Client: The target is a DUF1858 domain-containing protein from a Clostridiales bacterium.

Target sequence: MAYKINRDTLISEILEKAPETAPLFREIGMHCLGCAMAKGETVAMACRAHSVDVNSFVEKANAAIEEFAS

Starting minibinder: SRLARSIIRDLVEMYREDGDKELLKKAFESIVRRNKGRSKIPRLFLEVLKEEMGEEADDIIKEFLQIAKENGVDIEFDLNHN

Structure prediction before any mutation:
């Protein structure tokens, strides 16, 4: 079963378990991933800070994770 | 896969912008472990790396081939045939 994330998942956990998702965070405008990790941001917090629909981001992130686990 | 290629391309671009090889390496290691011995996605990773960087990728590809081998994945790649 592939790893999946949701709106409450910590960015630090995502980057540890699925580092291939890093470009998706850069795409929404997050240019200091280490800063987000240190602040303990969740997916929802990052999406809110960057005016991104959280459901769309979660769907894209989970699709990416599944692609790399196949 | 078009999505996988796009993401790998973006990982390479991030490496070219900031020189952070650790992210590229961690992504490759995670992919190798999660594919449970299958070589398709790990090979795609190296293919895109070579496409984007040309000969500048050769030393990184050699390192990543060794990482894959240490995790039980033998990847047949052009550098192994020269």
């Amino acid at each position: 079963m592939a790893y999946k994330i949701n709106r409450d998942t910590l960015i630090s956990e995502i980057l540890e378990k699925a580092p291939e998702t890093a470009p998706l965070f850069r795409e929404i405008g997050m240019h200091c991933l280490g800063c987000a990790m240190a602040k303990g941001e969740t997916v929802a917090m990052a999406c809110r800070a960057h005016s991104v629909d959280v459901n769309s981001f979660v769907e894209k992130a989970n699709a990416a994770i599944e692609e790399f686990a196949s | 896969s078009r999505l996988a290629r796009s993401i790998i391309r973006d990982l390479v671009e991030m490496y070219r912008e900031d020189g952070d090889k650790e992210l590229l390496k961690k992504a490759f290691e995670s992919i190798v472990r999660r594919n449970k011995g299958r070589s398709k996605i790990p090979r795609l990773f190296l293919e895109v790396l070579k496409e984007e960087m040309g000969e500048e990728a050769d030393d990184i590809i050699k390192e990543f081939l060794q990482i894959a081998k240490e995790n039980g994945v033998d990847i047949e790649f052009d550098l192994n045939h020269n």

Consultant: All structures and binding outcomes here are computed rather than measured.

Client: The first design changes binder alanine 4 to phenylalanine in helix 1 and arginine 34 to valine in helix 2. Ala4 touches target Phe68, and Arg34 forms a salt bridge with target Glu20. What does that do to binding?

Consultant: Predicted binding becomes weaker, so the starting design remains the parent. Phe4 still meets Phe68, but binder Ile8 and Ile41 lose that ring. Val34 touches target Ala69 and cannot replace the salt bridge. Either substitution could be responsible.

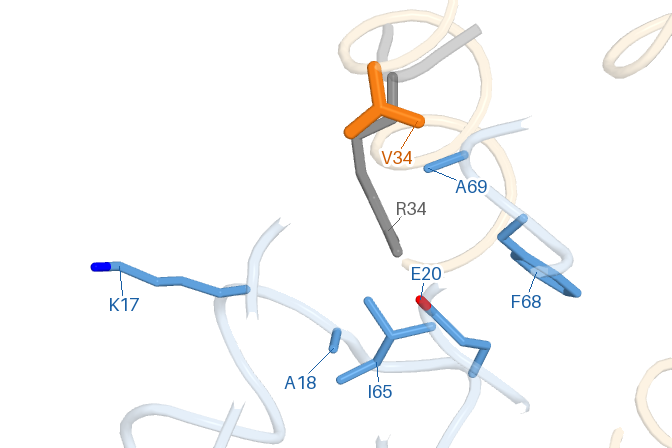
Arginine 34 to valine near target Glu20, Phe68 and Ala69, with the old side chain gray, the new one orange and target residues blue. Throughout, dashed lines are the polar contacts of just the one model drawn; the text counts only contacts that most of the models share.

Client: In helix 1, Asp10 touches target Pro23, while Met14 covers target Ala22, Pro23 and Arg26. Aspartate 10 to leucine with methionine 14 to valine: gain, loss or wash?

Consultant: A large predicted loss. Leu10 keeps Pro23, but Val14 reaches only Arg26. A short, branched side chain probably cannot span the patch as methionine does, though the leucine may also contribute.

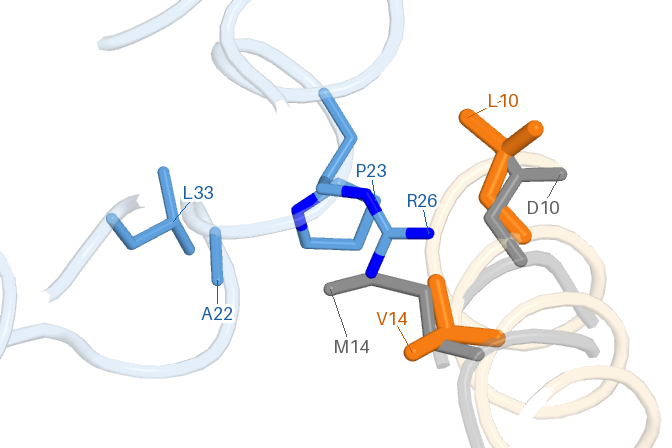
Methionine 14 to valine and aspartate 10 to leucine, with target Ala22, Pro23 and Arg26.

Client: Binder Leu11 lies against target Glu20 and Pro23, and Ile41, in helix 3, against target Phe68. Would leucine 11 to serine with isoleucine 41 to valine outcompete the parent?

Consultant: Plausibly not; they are modelled as evenly matched, and the parent stays. Ser11 only grazes leucine's partners, while Val41 keeps Phe68. Binder Ile7 picks up target Pro23 and Leu24, which may compensate.

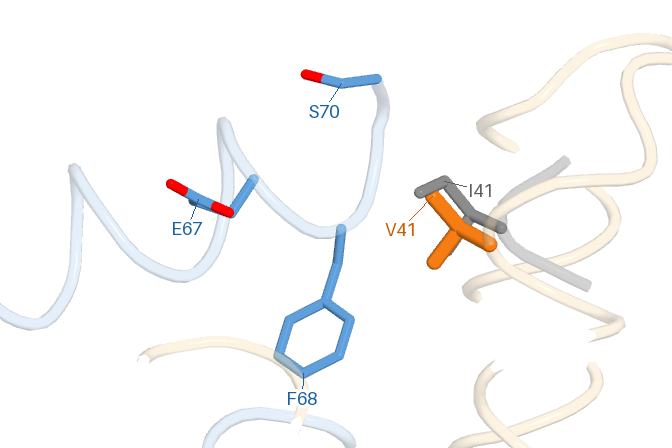
Isoleucine 41 to valine, with target Glu67, Phe68 and Ser70.

Client: Binder Leu3 rests on target Ala63, Ala64 and Glu67. Does leucine 3 to lysine gain or lose affinity when paired with methionine 14 to tyrosine, over target Ala22, Pro23 and Arg26?

Consultant: It is predicted to lose a great deal. Lys3 keeps only Glu67, and Tyr14 trades Ala22 for target Leu33. Both give up small nonpolar surfaces, which may explain the drop.

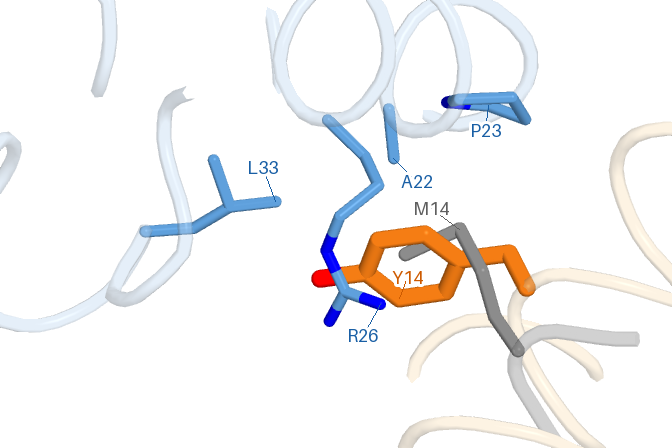
Methionine 14 to tyrosine, with target Ala22, Pro23, Arg26 and Leu33.

Client: What follows from alanine 4 to glutamate, beside target Phe68, together with arginine 38 to lysine, in a binder loop that brushes target Ser70?

Consultant: Binding is expected to weaken. Glu4 still touches Phe68 but sits close to target Glu67, and Lys38 has no lasting contact. Repulsion between the glutamates is a likely cause, though it is not isolated.

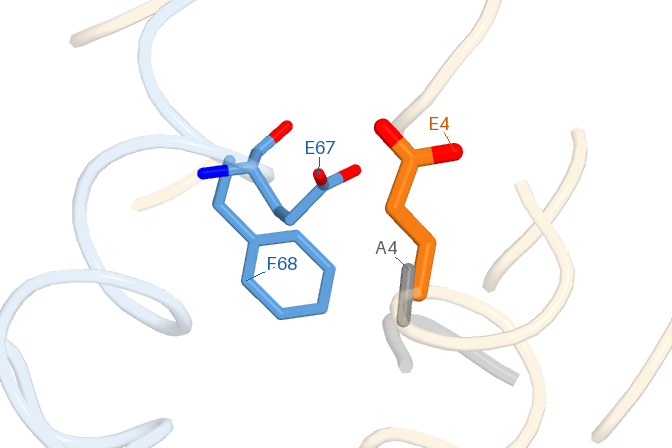
Alanine 4 to glutamate, with target Glu67 and Phe68.

Client: Take leucine 3 to histidine, over target Ala63, Ala64 and Glu67, plus arginine 38 to histidine, near target Ser70. Gain, loss or wash?

Consultant: A computed loss. His3 retains only Glu67, and His38 finds no stable partner. As with lysine, a more polar residue at binder position 3 leaves the alanines, which probably matters.

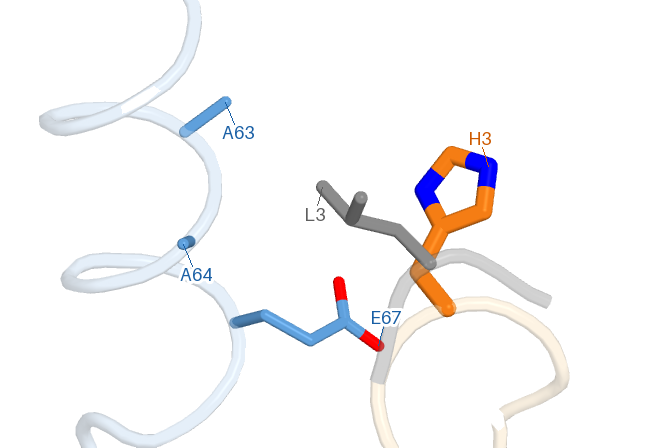
Leucine 3 to histidine, with target Ala63, Ala64 and Glu67.

Client: Would leucine 11 to glutamate, against target Glu20 and Pro23, beat the parent when combined with arginine 38 to lysine, near target Ser70?

Consultant: No, it is predicted to lose by a wide margin. The binder cannot be placed reliably, so there are no contacts to read. Since serine is tolerated at position 11, I suspect the negative charge near Glu20 more than the missing leucine.

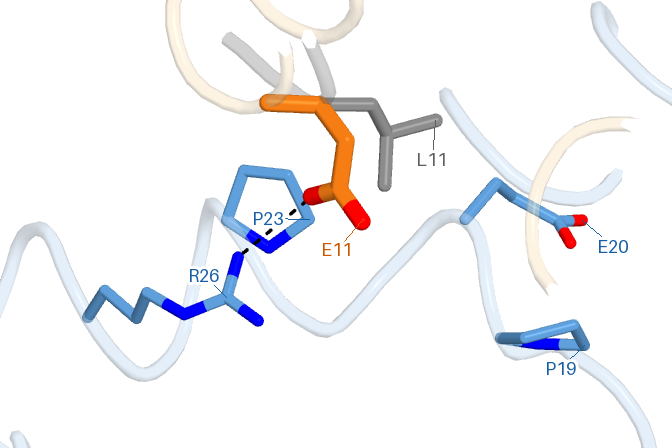
Leucine 11 to glutamate, with target Pro19, Glu20 and Pro23.

Client: In helix 2, binder Lys26 and Ala27 both touch target Pro19. Does lysine 26 to arginine with alanine 27 to isoleucine gain or lose affinity?

Consultant: It loses predicted affinity. Ile27 keeps Pro19, but Arg26 only skims target Leu15, and binder Leu23 loses target Ala22. The bulkier isoleucine may disturb neighbouring packing, though the arginine could share the blame.

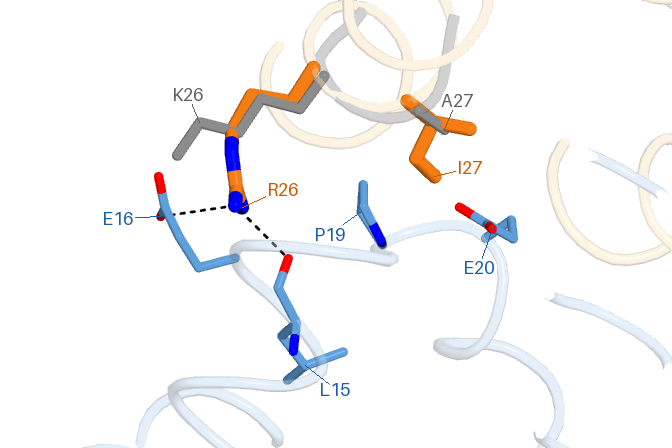
Alanine 27 to isoleucine and lysine 26 to arginine, with target Leu15, Glu16, Pro19 and Glu20.

Client: What is the consequence of leucine 3 to isoleucine alone, where leucine touches target Ala63, Ala64 and Glu67?

Consultant: Modelled binding becomes weaker. Ile3 keeps Glu67 but misses both alanines. The two side chains are similarly hydrophobic, so shape is the likely reason: isoleucine branches next to the backbone, while leucine carries its bulk farther out.

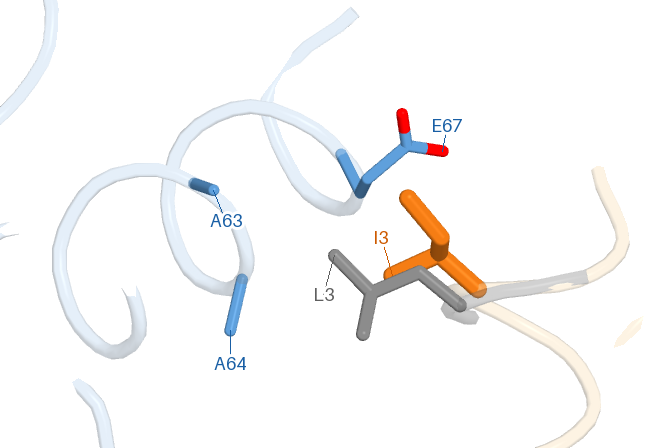
Leucine 3 to isoleucine, with target Ala63, Ala64 and Glu67.

Client: And alanine 27 to threonine alone, against target Pro19: gain, loss or wash?

Consultant: A predicted gain, and this design becomes the parent. Thr27 keeps Pro19 and adds target Glu20, although binder Leu11 loses that contact. A small, partly polar side chain plausibly suits a spot between a proline ring and a charged residue.

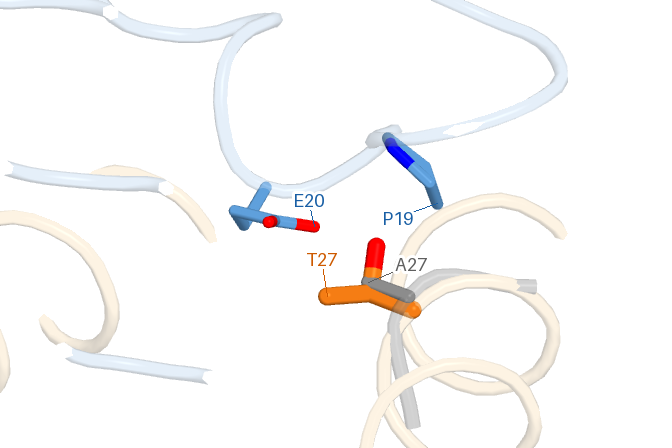
Alanine 27 to threonine, with target Pro19 and Glu20.

Client: Binder Asp18, in helix 1, hardly reaches target Arg26, and Lys40, in helix 3, has no consistent partner. Would aspartate 18 to glutamate with lysine 40 to arginine outcompete the parent?

Consultant: Yes, the predictions say it would, and both substitutions carry forward. Glu18 forms a salt bridge with Arg26, while Arg40 merely brushes target Ser70. Glutamate's extra methylene probably brings the charge within reach, though the two effects are not separated.

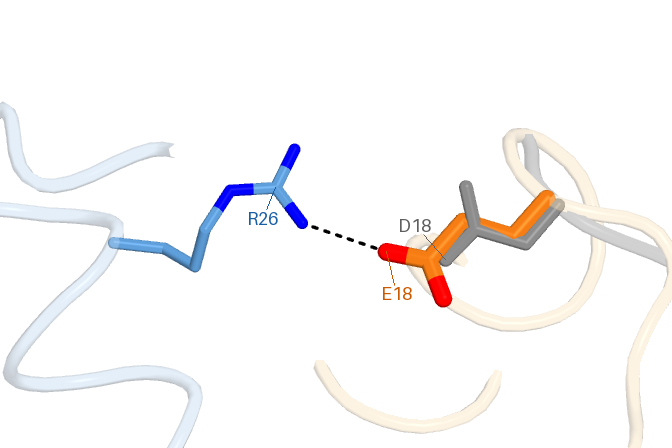
Aspartate 18 to glutamate, with target Arg26.

Client: In this parent, Lys26 hydrogen bonds to the backbone of target Leu15, pairs with target Glu16 and touches target Pro19. Does lysine 26 to arginine alone gain or lose affinity?

Consultant: Neither, as computed, so lysine stays. Arg26 on the binder keeps only the backbone hydrogen bond. The contacts do not explain why losing the rest costs nothing evident, but the result casts more suspicion on Ile27 in the earlier pair.

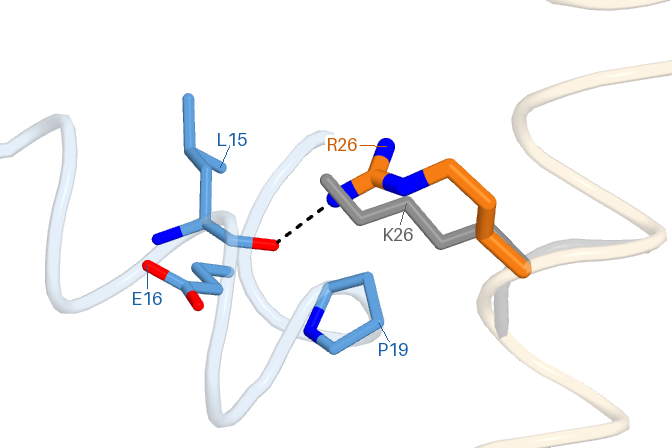
Lysine 26 to arginine, with target Leu15, Glu16 and Pro19.

Client: Binder Glu17 forms a salt bridge with target Arg26, and Ile31, in helix 2, leans on target Phe68. What do glutamate 17 to aspartate and isoleucine 31 to tyrosine do to binding?

Consultant: It becomes far weaker in the prediction. The shorter Asp17 loses the bridge. Tyr31 keeps Phe68, adds target Pro19 and Glu20, and hydrogen bonds to the Glu20 backbone. Despite those additions, its ring may crowd the interface, and the lost bridge may also count.

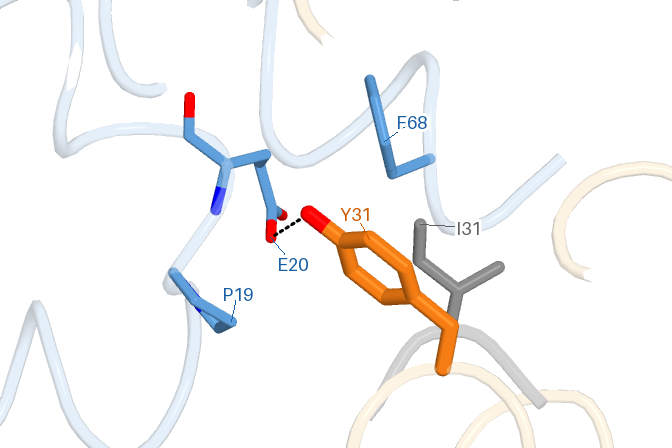
Isoleucine 31 to tyrosine, with target Pro19, Glu20 and Phe68.

Client: Binder Leu3 now touches target Ala63 and Glu67, and Leu23, in helix 2, touches target Ala22. Leucine 3 to methionine with leucine 23 to phenylalanine: gain, loss or wash?

Consultant: A modelled gain, making this the new parent. Met3 lies on target Ala63 and Ala64, and Phe23 covers target Pro19 as well as Ala22. Flexible methionine and a broad ring both seem to suit these nonpolar patches, so neither gets sole credit.

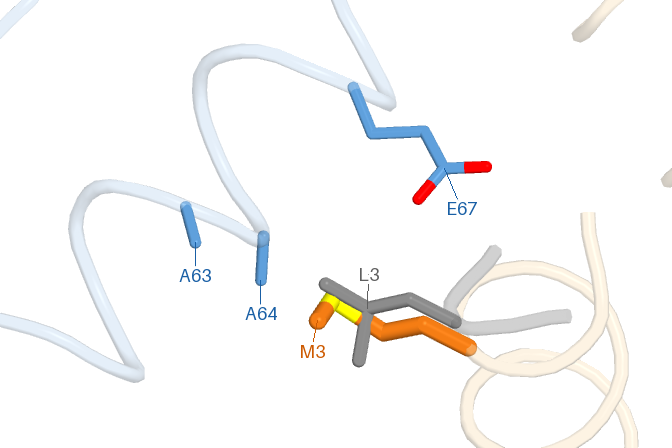
Leucine 3 to methionine, with target Ala63, Ala64 and Glu67.

Client: Would glutamate 17 to valine, at the bridge to target Arg26, with isoleucine 41 to valine, on target Phe68, outcompete that parent?

Consultant: Plausibly not; their predicted binding is about equal, and the parent stays. Val41 keeps Phe68, while Val17 loses touch with the target. The bridge seems dispensable here, perhaps because binder Glu18 also pairs with Arg26. That makes Tyr31 the likelier cause of the earlier drop.

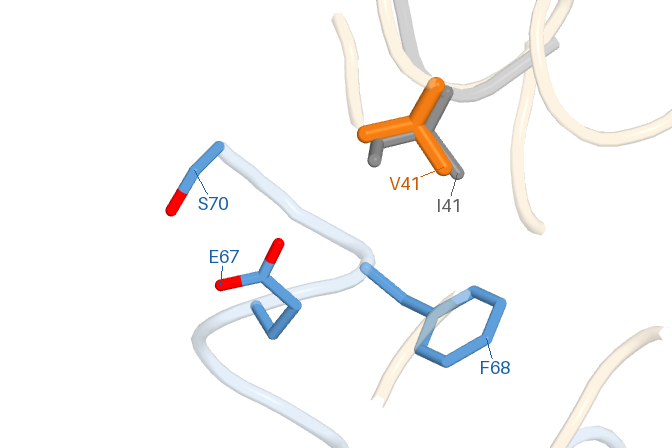
Isoleucine 41 to valine, with target Glu67, Phe68 and Ser70.

Client: Ser1, at the binder's tip, hydrogen bonds to target Glu67, and Thr27 sits on target Pro19 and Glu20. Does serine 1 to histidine with threonine 27 to phenylalanine gain or lose affinity?

Consultant: Predicted affinity falls sharply. His1 loses the hydrogen bond, while Phe27 keeps both partners and extends to target Phe68. Too much bulk at position 27 would fit the isoleucine design too, but neither large residue appears alone.

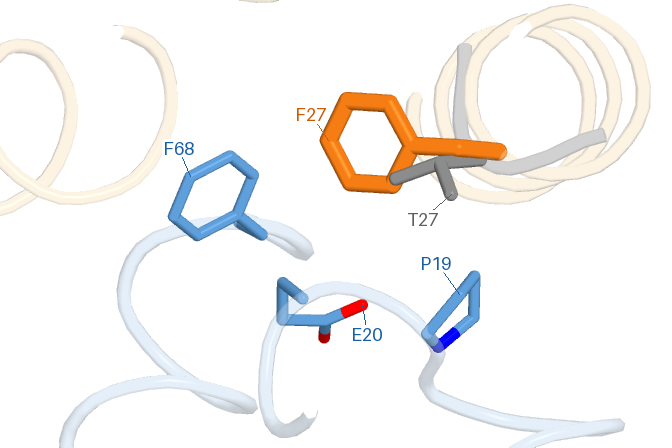
Threonine 27 to phenylalanine, with target Pro19, Glu20 and Phe68.

Client: Binder Lys26 pairs with target Glu16. Asn35, also in helix 2, hydrogen bonds to the backbone of target Phe68 and touches target Ala69. What comes of lysine 26 to tyrosine with asparagine 35 to threonine?

Consultant: Computed binding is essentially unchanged, so neither is kept. Tyr26 lies against target Glu16 and Pro19 and hydrogen bonds to the Glu16 backbone. Thr35 keeps only Ala69, while binder Ser39 gains a bond to the backbone of target Ser70. The new contacts may offset the lost ones.

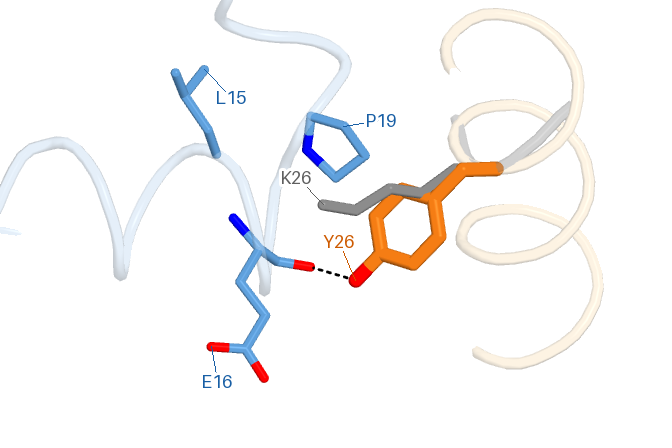
Lysine 26 to tyrosine, with target Leu15, Glu16 and Pro19.

Client: Binder Ala4 now touches target Glu67 and Phe68. Alanine 4 to methionine: gain, loss or wash?

Consultant: A predicted wash, so alanine stays. Met4 touches the same residues, suggesting that its extra length finds little useful surface.

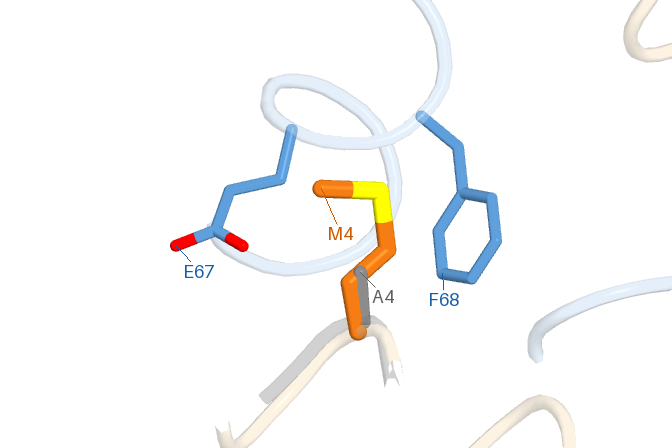
Alanine 4 to methionine, with target Glu67 and Phe68.

Client: Which design is best overall?

Consultant: The one carrying Met3, Glu18, Phe23, Thr27 and Arg40. It is predicted to bind far better than the start, with a confidently modelled interface.

Its sequence: SRMARSIIRDLVEMYREEGDKEFLKKTFESIVRRNKGRSRIPRLFLEVLKEEMGEEADDIIKEFLQIAKENGVDIEFDLNHN

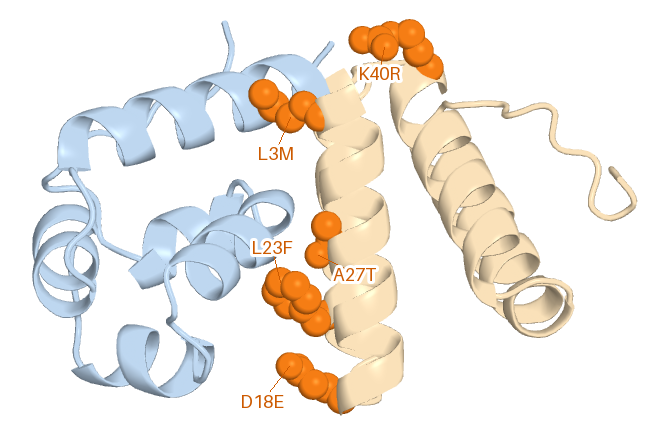
The whole final complex, with the target pale blue, the binder pale orange and side chains that differ from the start as orange spheres.

Client: What does this target want from a binder?

Consultant: The predictions favor nonpolar cover on two patches. On one, binder Ala4, Ile7, Ile8, Ile31 and Ile41 surround target Phe68, while position 3 reaches target Ala63 and Ala64 with leucine or methionine. On the other, binder Leu11, Met14 and Phe23 cover target Pro19, Ala22 and Pro23, with a small threonine at position 27 beside them.

Around these, the favored design pairs opposite charges: binder Glu17 and Glu18 with target Arg26, binder Arg34 with target Glu20, and binder Lys26 with target Glu16. The bridges from binder positions 17 and 26 appear replaceable.

The predictions argue against isoleucine or polar residues at binder position 3. Less certainly, because the evidence comes from paired substitutions, they disfavor glutamate at 4 or 11 near the target's own glutamates, valine or tyrosine at 14, bulky residues at 27 and tyrosine at 31. Fit and charge appear to matter more than simply touching more of the target.